# Antibody mutations at the surface of an NHE-RF3 PDZ domain

A loop aspartate, held by backbone hydrogen bonds with an antibody's CDR-H3, marks the site considered here on a PDZ domain of human Na(+)/H(+) exchange regulatory cofactor NHE-RF3. The binder is an Fv of 224 residues. All structures and binding outcomes are computed predictions rather than measurements.

Target sequence: LCRLAKGENGYGFHLNAIRGLPGSFIKEVQKGGPADLAGLEDEDVIIEVNGVNVLDEPYEKVVDRIQSSGKNVTLLVCGKK

Starting design: VH: QVQLVQSGGGLVKPGGSLRLSCAASGFTFSDYAMSWIRQAPGKGLEWVSDISNDGSFTEYADFVKGRLTISRDNVKNSMYLHMNSLRVEDTAVYYCARGLIALEVWGQGTLVTVSA VL: EIVMTQSPGTLSLSPGETATLSCRASQMLSKAFFAWYQQRRGQAPRLLIYGASIRATDTPDRFRGSGSGTDFILTISRLEPEDFAVYYCQYGSSSTRTFGQGTKLEIK

Co-folded model of the target and the binder:
């Protein structure tokens, strides 16, 4: 469970998905940015955004939930293990 | 409220055809992949088929390949399972469900009976 | 192809007891895509647990999911009468879509 505060350059990560495949995952975590400081790593799968299950949501909707969270977002992720 | 309402089941002879329907309401249907799951009387759940949110990807279980076709109409907020060349072993309650991984919304089930 | 094997097939217990249901996969799974479902007699299945351990909306906290890799466990503490039902594990990814065969939890 990671709580991120938006900085001047957003949350410091990109969100990726593979078209036609379920799940959205973390990419390009910026060193020193909010995502890095919260412990997010590349390839982490997003399970919840602000307590809402997003596993079966399309990439664009997951991005919208994150961007619409105002100054803070809470992500639940699942890493490699 | 969020729901899936099914229709289109019934009794059919082996070799026959049916079309099952699943109508969605209470959510943006075109945002979600959809699944069909079946359950033979007294048996467990068995995945049948699924379709991506825009319809561009479909998958089928091996036991139905070539006989069943999944489709969706995002204008009518509905998903369909077109069933052909039905066999007695296809007798089951068929459920539609929203999603692929975490199936939070299920239809009420539609009984398909294939009997001579 | 991934095969999911649940054990036991039937578990007979009394209200108030703790049930332990197992699901074993034929190969390593990502926890992110593992789920548990409950099906009461005459009803559609209901999502209980997703992400292997996260309770779905309205899932009582006496339901706990755990495990990783090939071995997953659903634990139901202080069984209530409504908990006597059939439970299914499920793994759903773009390349794998399968349910276990079910565990029936019945009243002793």
């Amino acid at each position: 469970l990671c709580r991120l505060a938006k900085g001047e350059n957003g949350y410091g990560f990109h969100l990726n998905a593979i078209r036609g495949l379920p799940g959205s995952f973390i990419k390009e975590v910026q060193k020193g940015g909010p995502a890095d400081l919260a412990g997010l790593e590349d390839e982490d799968v997003i399970i919840e955004v602000n307590g809402v299950n997003v596993l079966d949501e399309p990439y664009e909707k997951v991005v919208d939930r994150i961007q619409s969270s105002g100054k803070n977002v809470t992500l639940l992720v699942c890493g490699k293990k | 409220q969020v729901q899936l309402v099914q229709s289109g089941g019934g009794l059919v002879k082996p070799g026959g055809s049916l079309r099952l329907s699943c109508a969605a309401s209470g959510f943006t249907f075109s945002d979600y992949a959809m699944s069909w799951i079946r359950q033979a009387p007294g048996k467990g759940l068995e995945w049948v088929s699924d379709i991506s949110n825009d319809g561009s990807f479909t998958e089928y279980a091996d036991f139905v390949k070539g006989r069943l076709t999944i489709s969706r109409d995002n204008v009518k907020n509905s998903m369909y399972l077109h069933m052909n060349s039905l066999r007695v072993e296809d007798t089951a309650v068929y459920y539609c469900a929203r999603g692929l991984i975490a199936l939070e919304v299920w239809g009420q089930g539609t009984l398909v009976t294939v009997s001579a | 192809e991934i095969v999911m094997t649940q054990s036991p097939g039937t578990l007979s217990l009394s209200p108030g007891e703790t049930a332990t249901l197992s699901c074993r996969a034929s190969q390593m799974l990502s926890k992110a895509f593992f789920a548990w479902y409950q099906q009461r007699r005459g009803q559609a299945p209901r999502l209980l647990i997703y992400g292997a351990s996260i309770r779905a909306t309205d899932t009582p906290d006496r339901f706990r999911g755990s495990g990783s890799g090939t071995d997953f466990i659903l634990t139901i503490s202080r069984l209530e009468p409504e908990d006597f039902a059939v439970y299914y594990c499920q793994y759903g990814s773009s390349s794998t879509r399968t349910f276990g065969q079910g565990t029936k939890l019945e009243i002793k």

Numbering is sequential along each chain and follows no antibody scheme. Binder residues are labelled heavy or light. Each mutant is made from, and compared with, the current lead, initially the starting design.

In that design, heavy L100, I101 and A102 hydrogen-bond to the aspartate, target D56. Heavy D31 and D54 form salt bridges with target K61 and R19, respectively, while the light chain covers a hydrophobic patch of target V45, I47, L55, L76 and C78.

## The charged flanks and the hydrophobic patch

With D to K at heavy position 31, Y to T at heavy position 32 and A to V at light position 32, the modelled complex seems more loosely bound. In the current lead, heavy D31 and Y32 both engage target K61, and light A32 rests on target V45 and C78. The mutant has no reliable pose. Repulsion between lysines is plausible, but cannot be separated from the other changes.

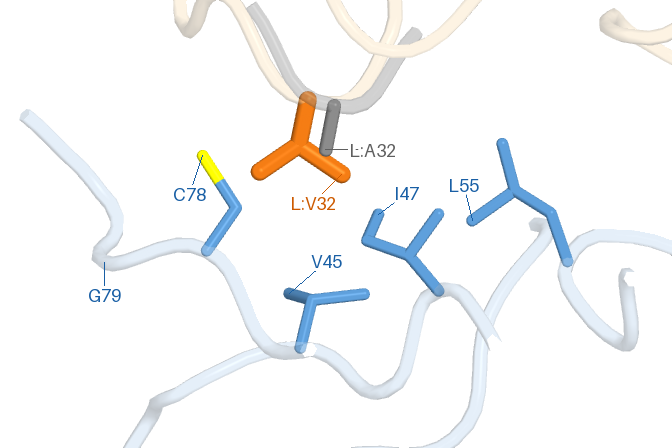
A to V at light position 32, with the old side chain gray, the new one orange and target V45, I47, L55 and C78 blue. In every panel, a dashed line is a polar contact in that particular model; only those that persist from model to model count as bonds in the text.

Introducing G to D at heavy position 99, A to M at light position 32 and F to Y at light position 33 lowers predicted affinity. Heavy G99 grazes target D56, and light A32 and F33 lie on the hydrophobic patch. The new contacts are uncertain, though a carboxylate beside target D56, or added bulk and polarity on the patch, could be unfavorable.

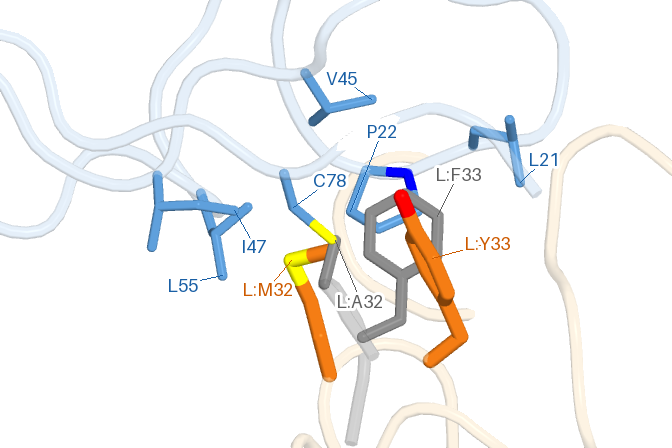
F to Y at light position 33 and A to M at light position 32, with target L21, V45, L55 and C78.

For N to E at heavy position 53, the affinity prediction is down. The original CDR-H2 asparagine only brushes target P58, and the mutant cannot be placed with confidence, so the contacts do not explain the loss.

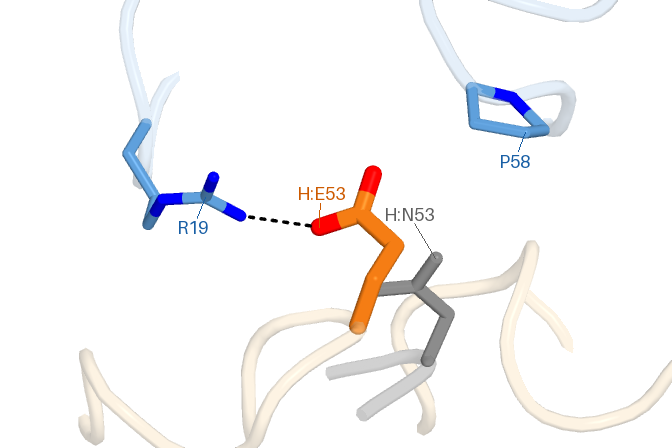
N to E at heavy position 53, with target R19 and P58.

## CDR-H3 and the surrounding loops

Carrying A to N at heavy position 102, the binder is expected to track the current lead closely. The asparagine keeps the backbone hydrogen bond to target D56 and adds a hydrogen bond to target N53, while light A32 gains contact with target I47. These additions bring no evident advantage, and the mutation is not retained.

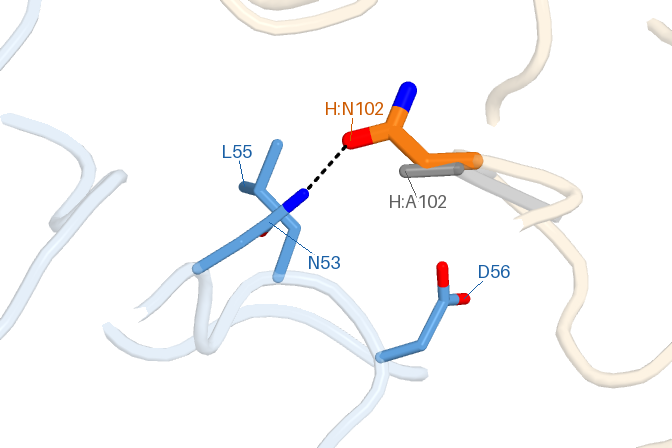
A to N at heavy position 102, with target N53, L55 and D56.

Engineered into the current lead, D to Y at heavy positions 31 and 54 and A to Q at light position 32 loosen predicted binding. The tyrosines remove the charges that pair with target K61 and R19, and glutamine brings a polar amide to a position facing target V45 and C78. Without a dependable pose, each remains a possible cause.

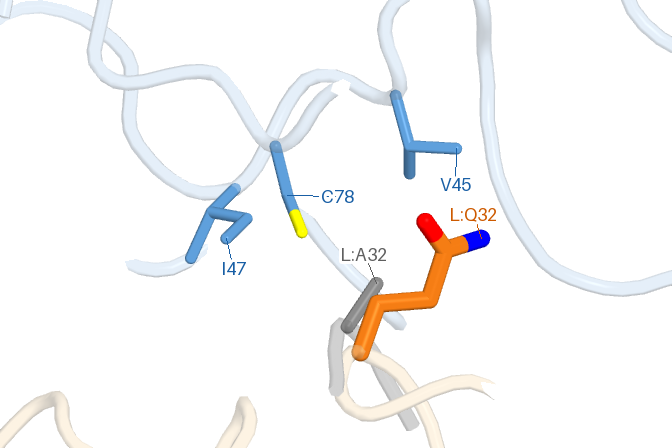
A to Q at light position 32, laid onto the earlier design's pose, with target V45, I47 and C78.

With Y to R at heavy position 32, N to L at heavy position 53 and D to L at heavy position 54, the computed complex seems less tightly bound. Its geometry is uncertain. Arginine may repel target K61, to which the tyrosine hydrogen-bonds, and heavy L54 cannot keep the salt bridge with target R19.

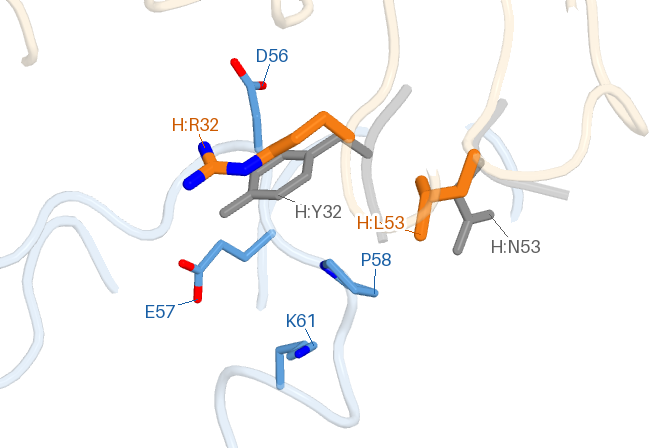
Y to R at heavy position 32 and N to L at heavy position 53, with target D56, E57, P58 and K61.

Introducing A to S at heavy position 102 greatly raises predicted affinity. Serine retains alanine's backbone bond to target D56, adds hydrogen bonds to target N53 and D56, and lies against target L55. Because asparagine also reaches target N53 without benefit, the gain probably reflects the compact hydroxyl's fit against the aspartate. This mutant becomes the current lead.

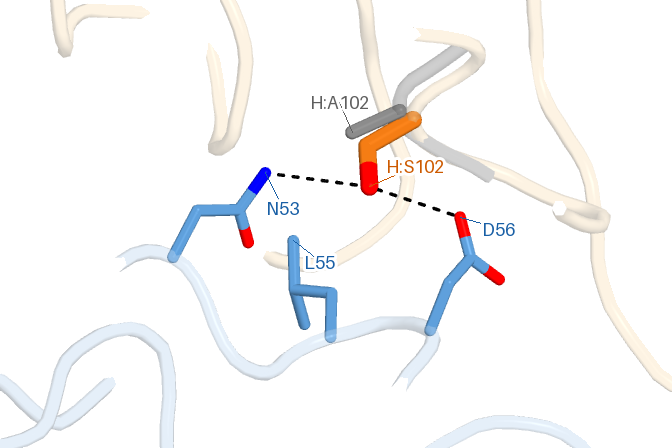
A to S at heavy position 102, with target N53, L55 and D56.

For G to N at heavy position 99, the affinity prediction is sharply down. The glycine has only marginal contact with target D56, and no trustworthy pose emerges for the mutant. Glycine fits tight spaces and permits unusual backbone angles, so it may help shape the adjoining residues that hold the aspartate.

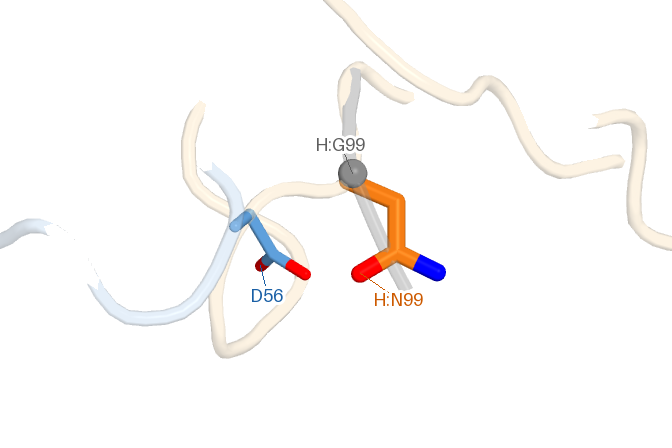
G to N at heavy position 99, laid onto the earlier design's pose, with target D56.

As long as G to E at heavy position 99, K to L at light position 31 and G to S at light position 51 are included, the binder is expected to fall far short of the current lead. Originally, light K31 contacts target C78, and light G51 skims target I47 and L55. The new arrangement is unresolved. The result fits a need for glycine at heavy position 99, although the light mutations may contribute.

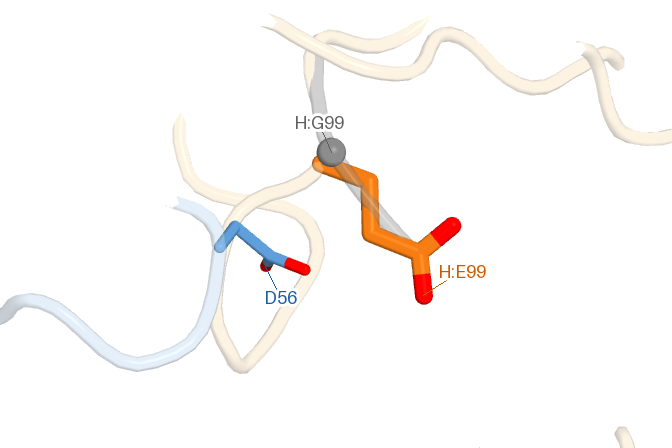
G to E at heavy position 99, laid onto the earlier design's pose, with target D56.

## The rim of the interface

Engineered together, Y to D at heavy position 32, Y to L at light position 50 and S to E at light position 94 loosen predicted binding. Heavy D32 gives up the tyrosine's hydrogen bond to target K61 and sets a like charge near target E57. At light position 50, a framework site, leucine keeps contact with target I47 but loses target N53 and the hydrogen bond to target E48. Light E94 merely grazes target residues 19 to 22, where serine rests on L21.

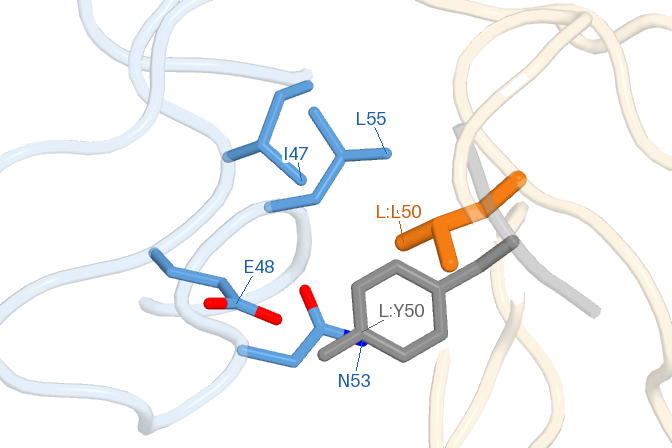
Y to L at light position 50, with target I47, E48, N53 and L55.

With N to H at heavy position 53, E to D at heavy position 104 and G to A at light position 92, the modelled complex seems more tightly bound. Histidine settles against target P58, which asparagine scarcely reaches. Light A92 now brushes target L21, and heavy L100 gains packing there too. Meanwhile, the shorter heavy D104 loses its hydrogen bond to target N53, heavy Y32 its bond to target K61, and heavy D31 and light F33 their contacts with target P58 and L55, respectively.

Ring packing against proline may help outweigh these losses, but no mutation is tested alone. All three pass into the current lead.

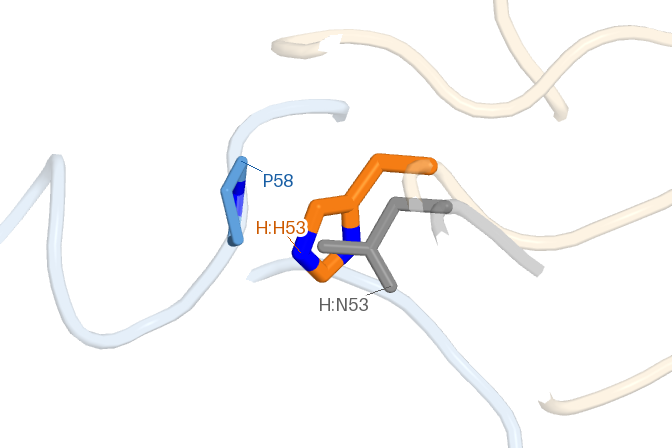
N to H at heavy position 53, with target P58.

Introducing F to A at heavy position 57, S to Q at light position 30 and S to D at light position 94 raises predicted affinity. Light D94, in CDR-L3, turns a glancing contact with target R19 into a salt bridge. Light Q30 makes faint new contacts around target C78, while heavy A57 gives up the phenylalanine's contact with target G20. Charge pairing is a plausible source of the gain, though it is not isolated. This mutant becomes the current lead.

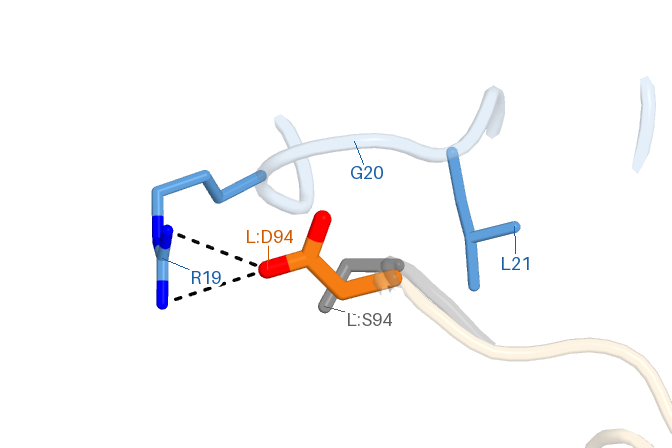
S to D at light position 94, with target R19, G20 and L21.

For Y to L at light position 50 alone, the affinity prediction drops steeply. Leucine still meets target N53 but loses the packing against target I47 and the hydrogen bond to target E48. Light A32 also parts from target I47, and the light D94 salt bridge disappears. These wider effects suggest that the tyrosine's ring and hydroxyl help seat the whole light chain.

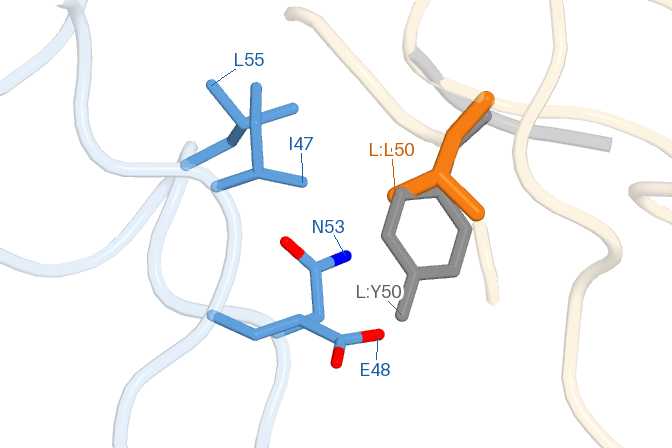
Y to L at light position 50, with target I47, E48, N53 and L55.

## Across the heavy and light contact surfaces

Carrying D to Y at heavy position 31, A to E at heavy position 57 and S to L at heavy position 102, the binder is expected to underperform the current lead by a wide margin. Heavy Y31 touches target K61 without a salt bridge, and heavy E57, like the alanine, finds no stable partner. Heavy L102 meets target L55 and keeps the backbone bond, but lacks serine's other hydrogen bonds to target N53 and D56. Light A32 and Y50 also lose some packing. Nonpolar contact appears to be a poor substitute for the lost polar interactions.

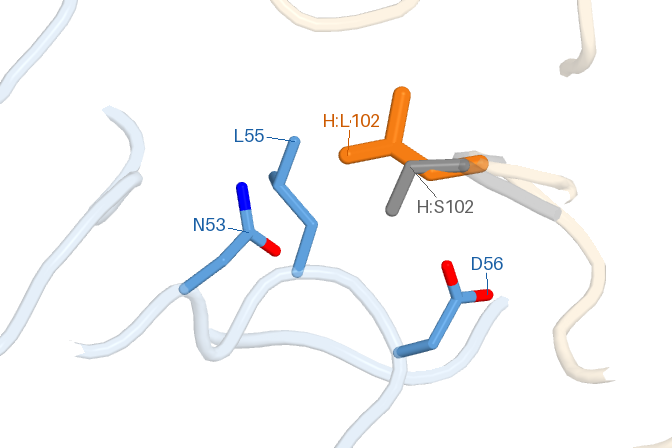
S to L at heavy position 102, with target N53, L55 and D56.

Engineered into the current lead, S to A at heavy position 102, A to K at light position 32 and Y to E at light position 50 greatly loosen predicted binding. No reliable pose is available. The loss may combine removal of the serine hydroxyl at target D56 with the cost of charges at two positions that previously lie against target I47.

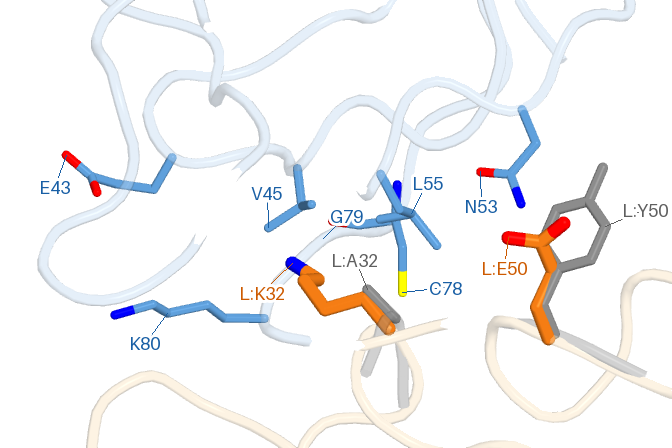
A to K at light position 32 and Y to E at light position 50, laid onto the earlier design's pose, with target V45, N53, L55 and C78.

With D to Y at heavy position 31, H to D at heavy position 53 and G to S at heavy position 99, the computed complex seems far more loosely bound. The mutations remove the charge paired with target K61, the ring against target P58 and the glycine beside target D56. The mutant's placement is uncertain, and the loss cannot be apportioned.

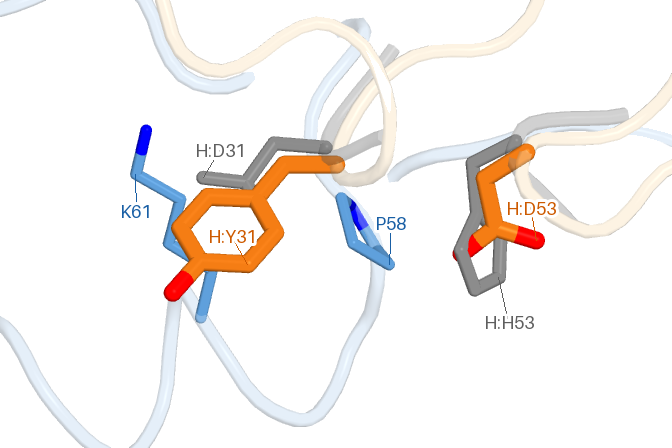
D to Y at heavy position 31 and H to D at heavy position 53, laid onto the earlier design's pose, with target P58 and K61.

Introducing A to S at heavy position 33, A to F at light position 32 and D to E at light position 94 greatly lowers predicted affinity. Heavy S33 grazes target P22 and D56 as alanine does, and light F32 meets the same target V45, I47 and C78. Light E94 lies against target R19 and L21 but loses the salt bridge. Light F33 also leaves target V45, and heavy I101 leaves target L21. The larger ring may displace its neighbors, and the longer acid may misalign the charge pair.

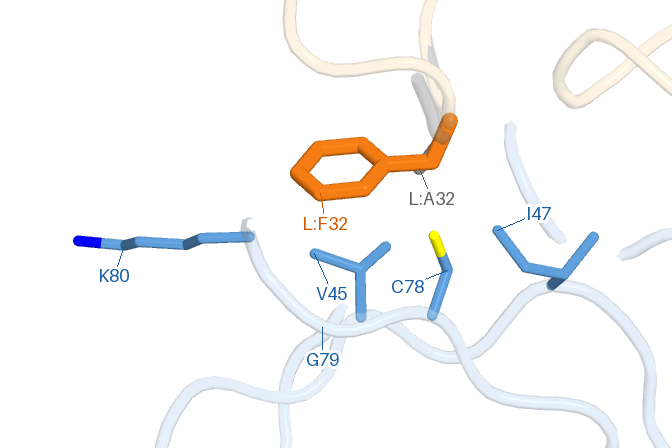
A to F at light position 32, with target V45, I47, C78, G79 and K80.

## The whole interface

The best design overall is predicted to bind far better than the start, with a confidently modelled interface. Its heavy chain carries N to H at position 53, F to A at 57, A to S at 102 and E to D at 104. Its light chain carries S to Q at position 30, G to A at 92 and S to D at 94.

Final design: VH: QVQLVQSGGGLVKPGGSLRLSCAASGFTFSDYAMSWIRQAPGKGLEWVSDISHDGSATEYADFVKGRLTISRDNVKNSMYLHMNSLRVEDTAVYYCARGLISLDVWGQGTLVTVSA VL: EIVMTQSPGTLSLSPGETATLSCRASQMLQKAFFAWYQQRRGQAPRLLIYGASIRATDTPDRFRGSGSGTDFILTISRLEPEDFAVYYCQYASDSTRTFGQGTKLEIK

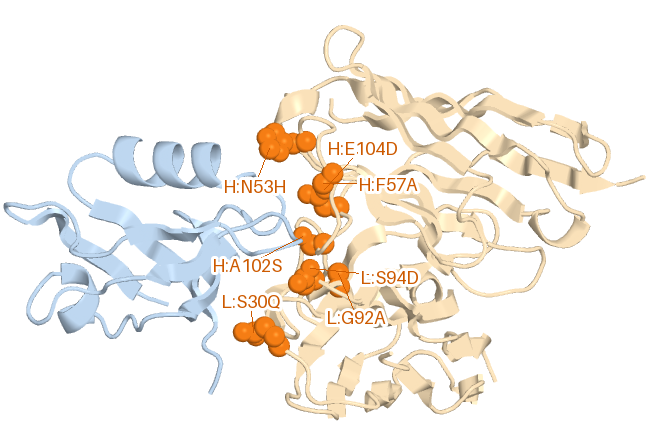
The final complex, with the target pale blue, the binder pale orange and side chains that differ from the start as orange spheres.

The predictions favor a CDR-H3 that holds target D56 through heavy positions 100 to 102, with hydrophobic heavy L100 and I101 against target L21 and P22. Single mutations give the clearest support for a small hydroxyl at heavy position 102, glycine at heavy position 99 and tyrosine at light position 50, facing target I47 and E48.

Combined mutations suggest, less directly, aspartates at heavy position 31 and light position 94 for target K61 and R19, histidine at heavy position 53 for target P58, and a small alanine at light position 32. Light K31, F33 and I54 complete the packing on the hydrophobic patch. The predictions disfavor a side chain at heavy position 99, acids at heavy position 53 and loss of the light tyrosine at position 50. Every mutant that enlarges light A32, replaces heavy D31 or Y32, or puts glutamate at light position 94 also fares worse, although always alongside other mutations.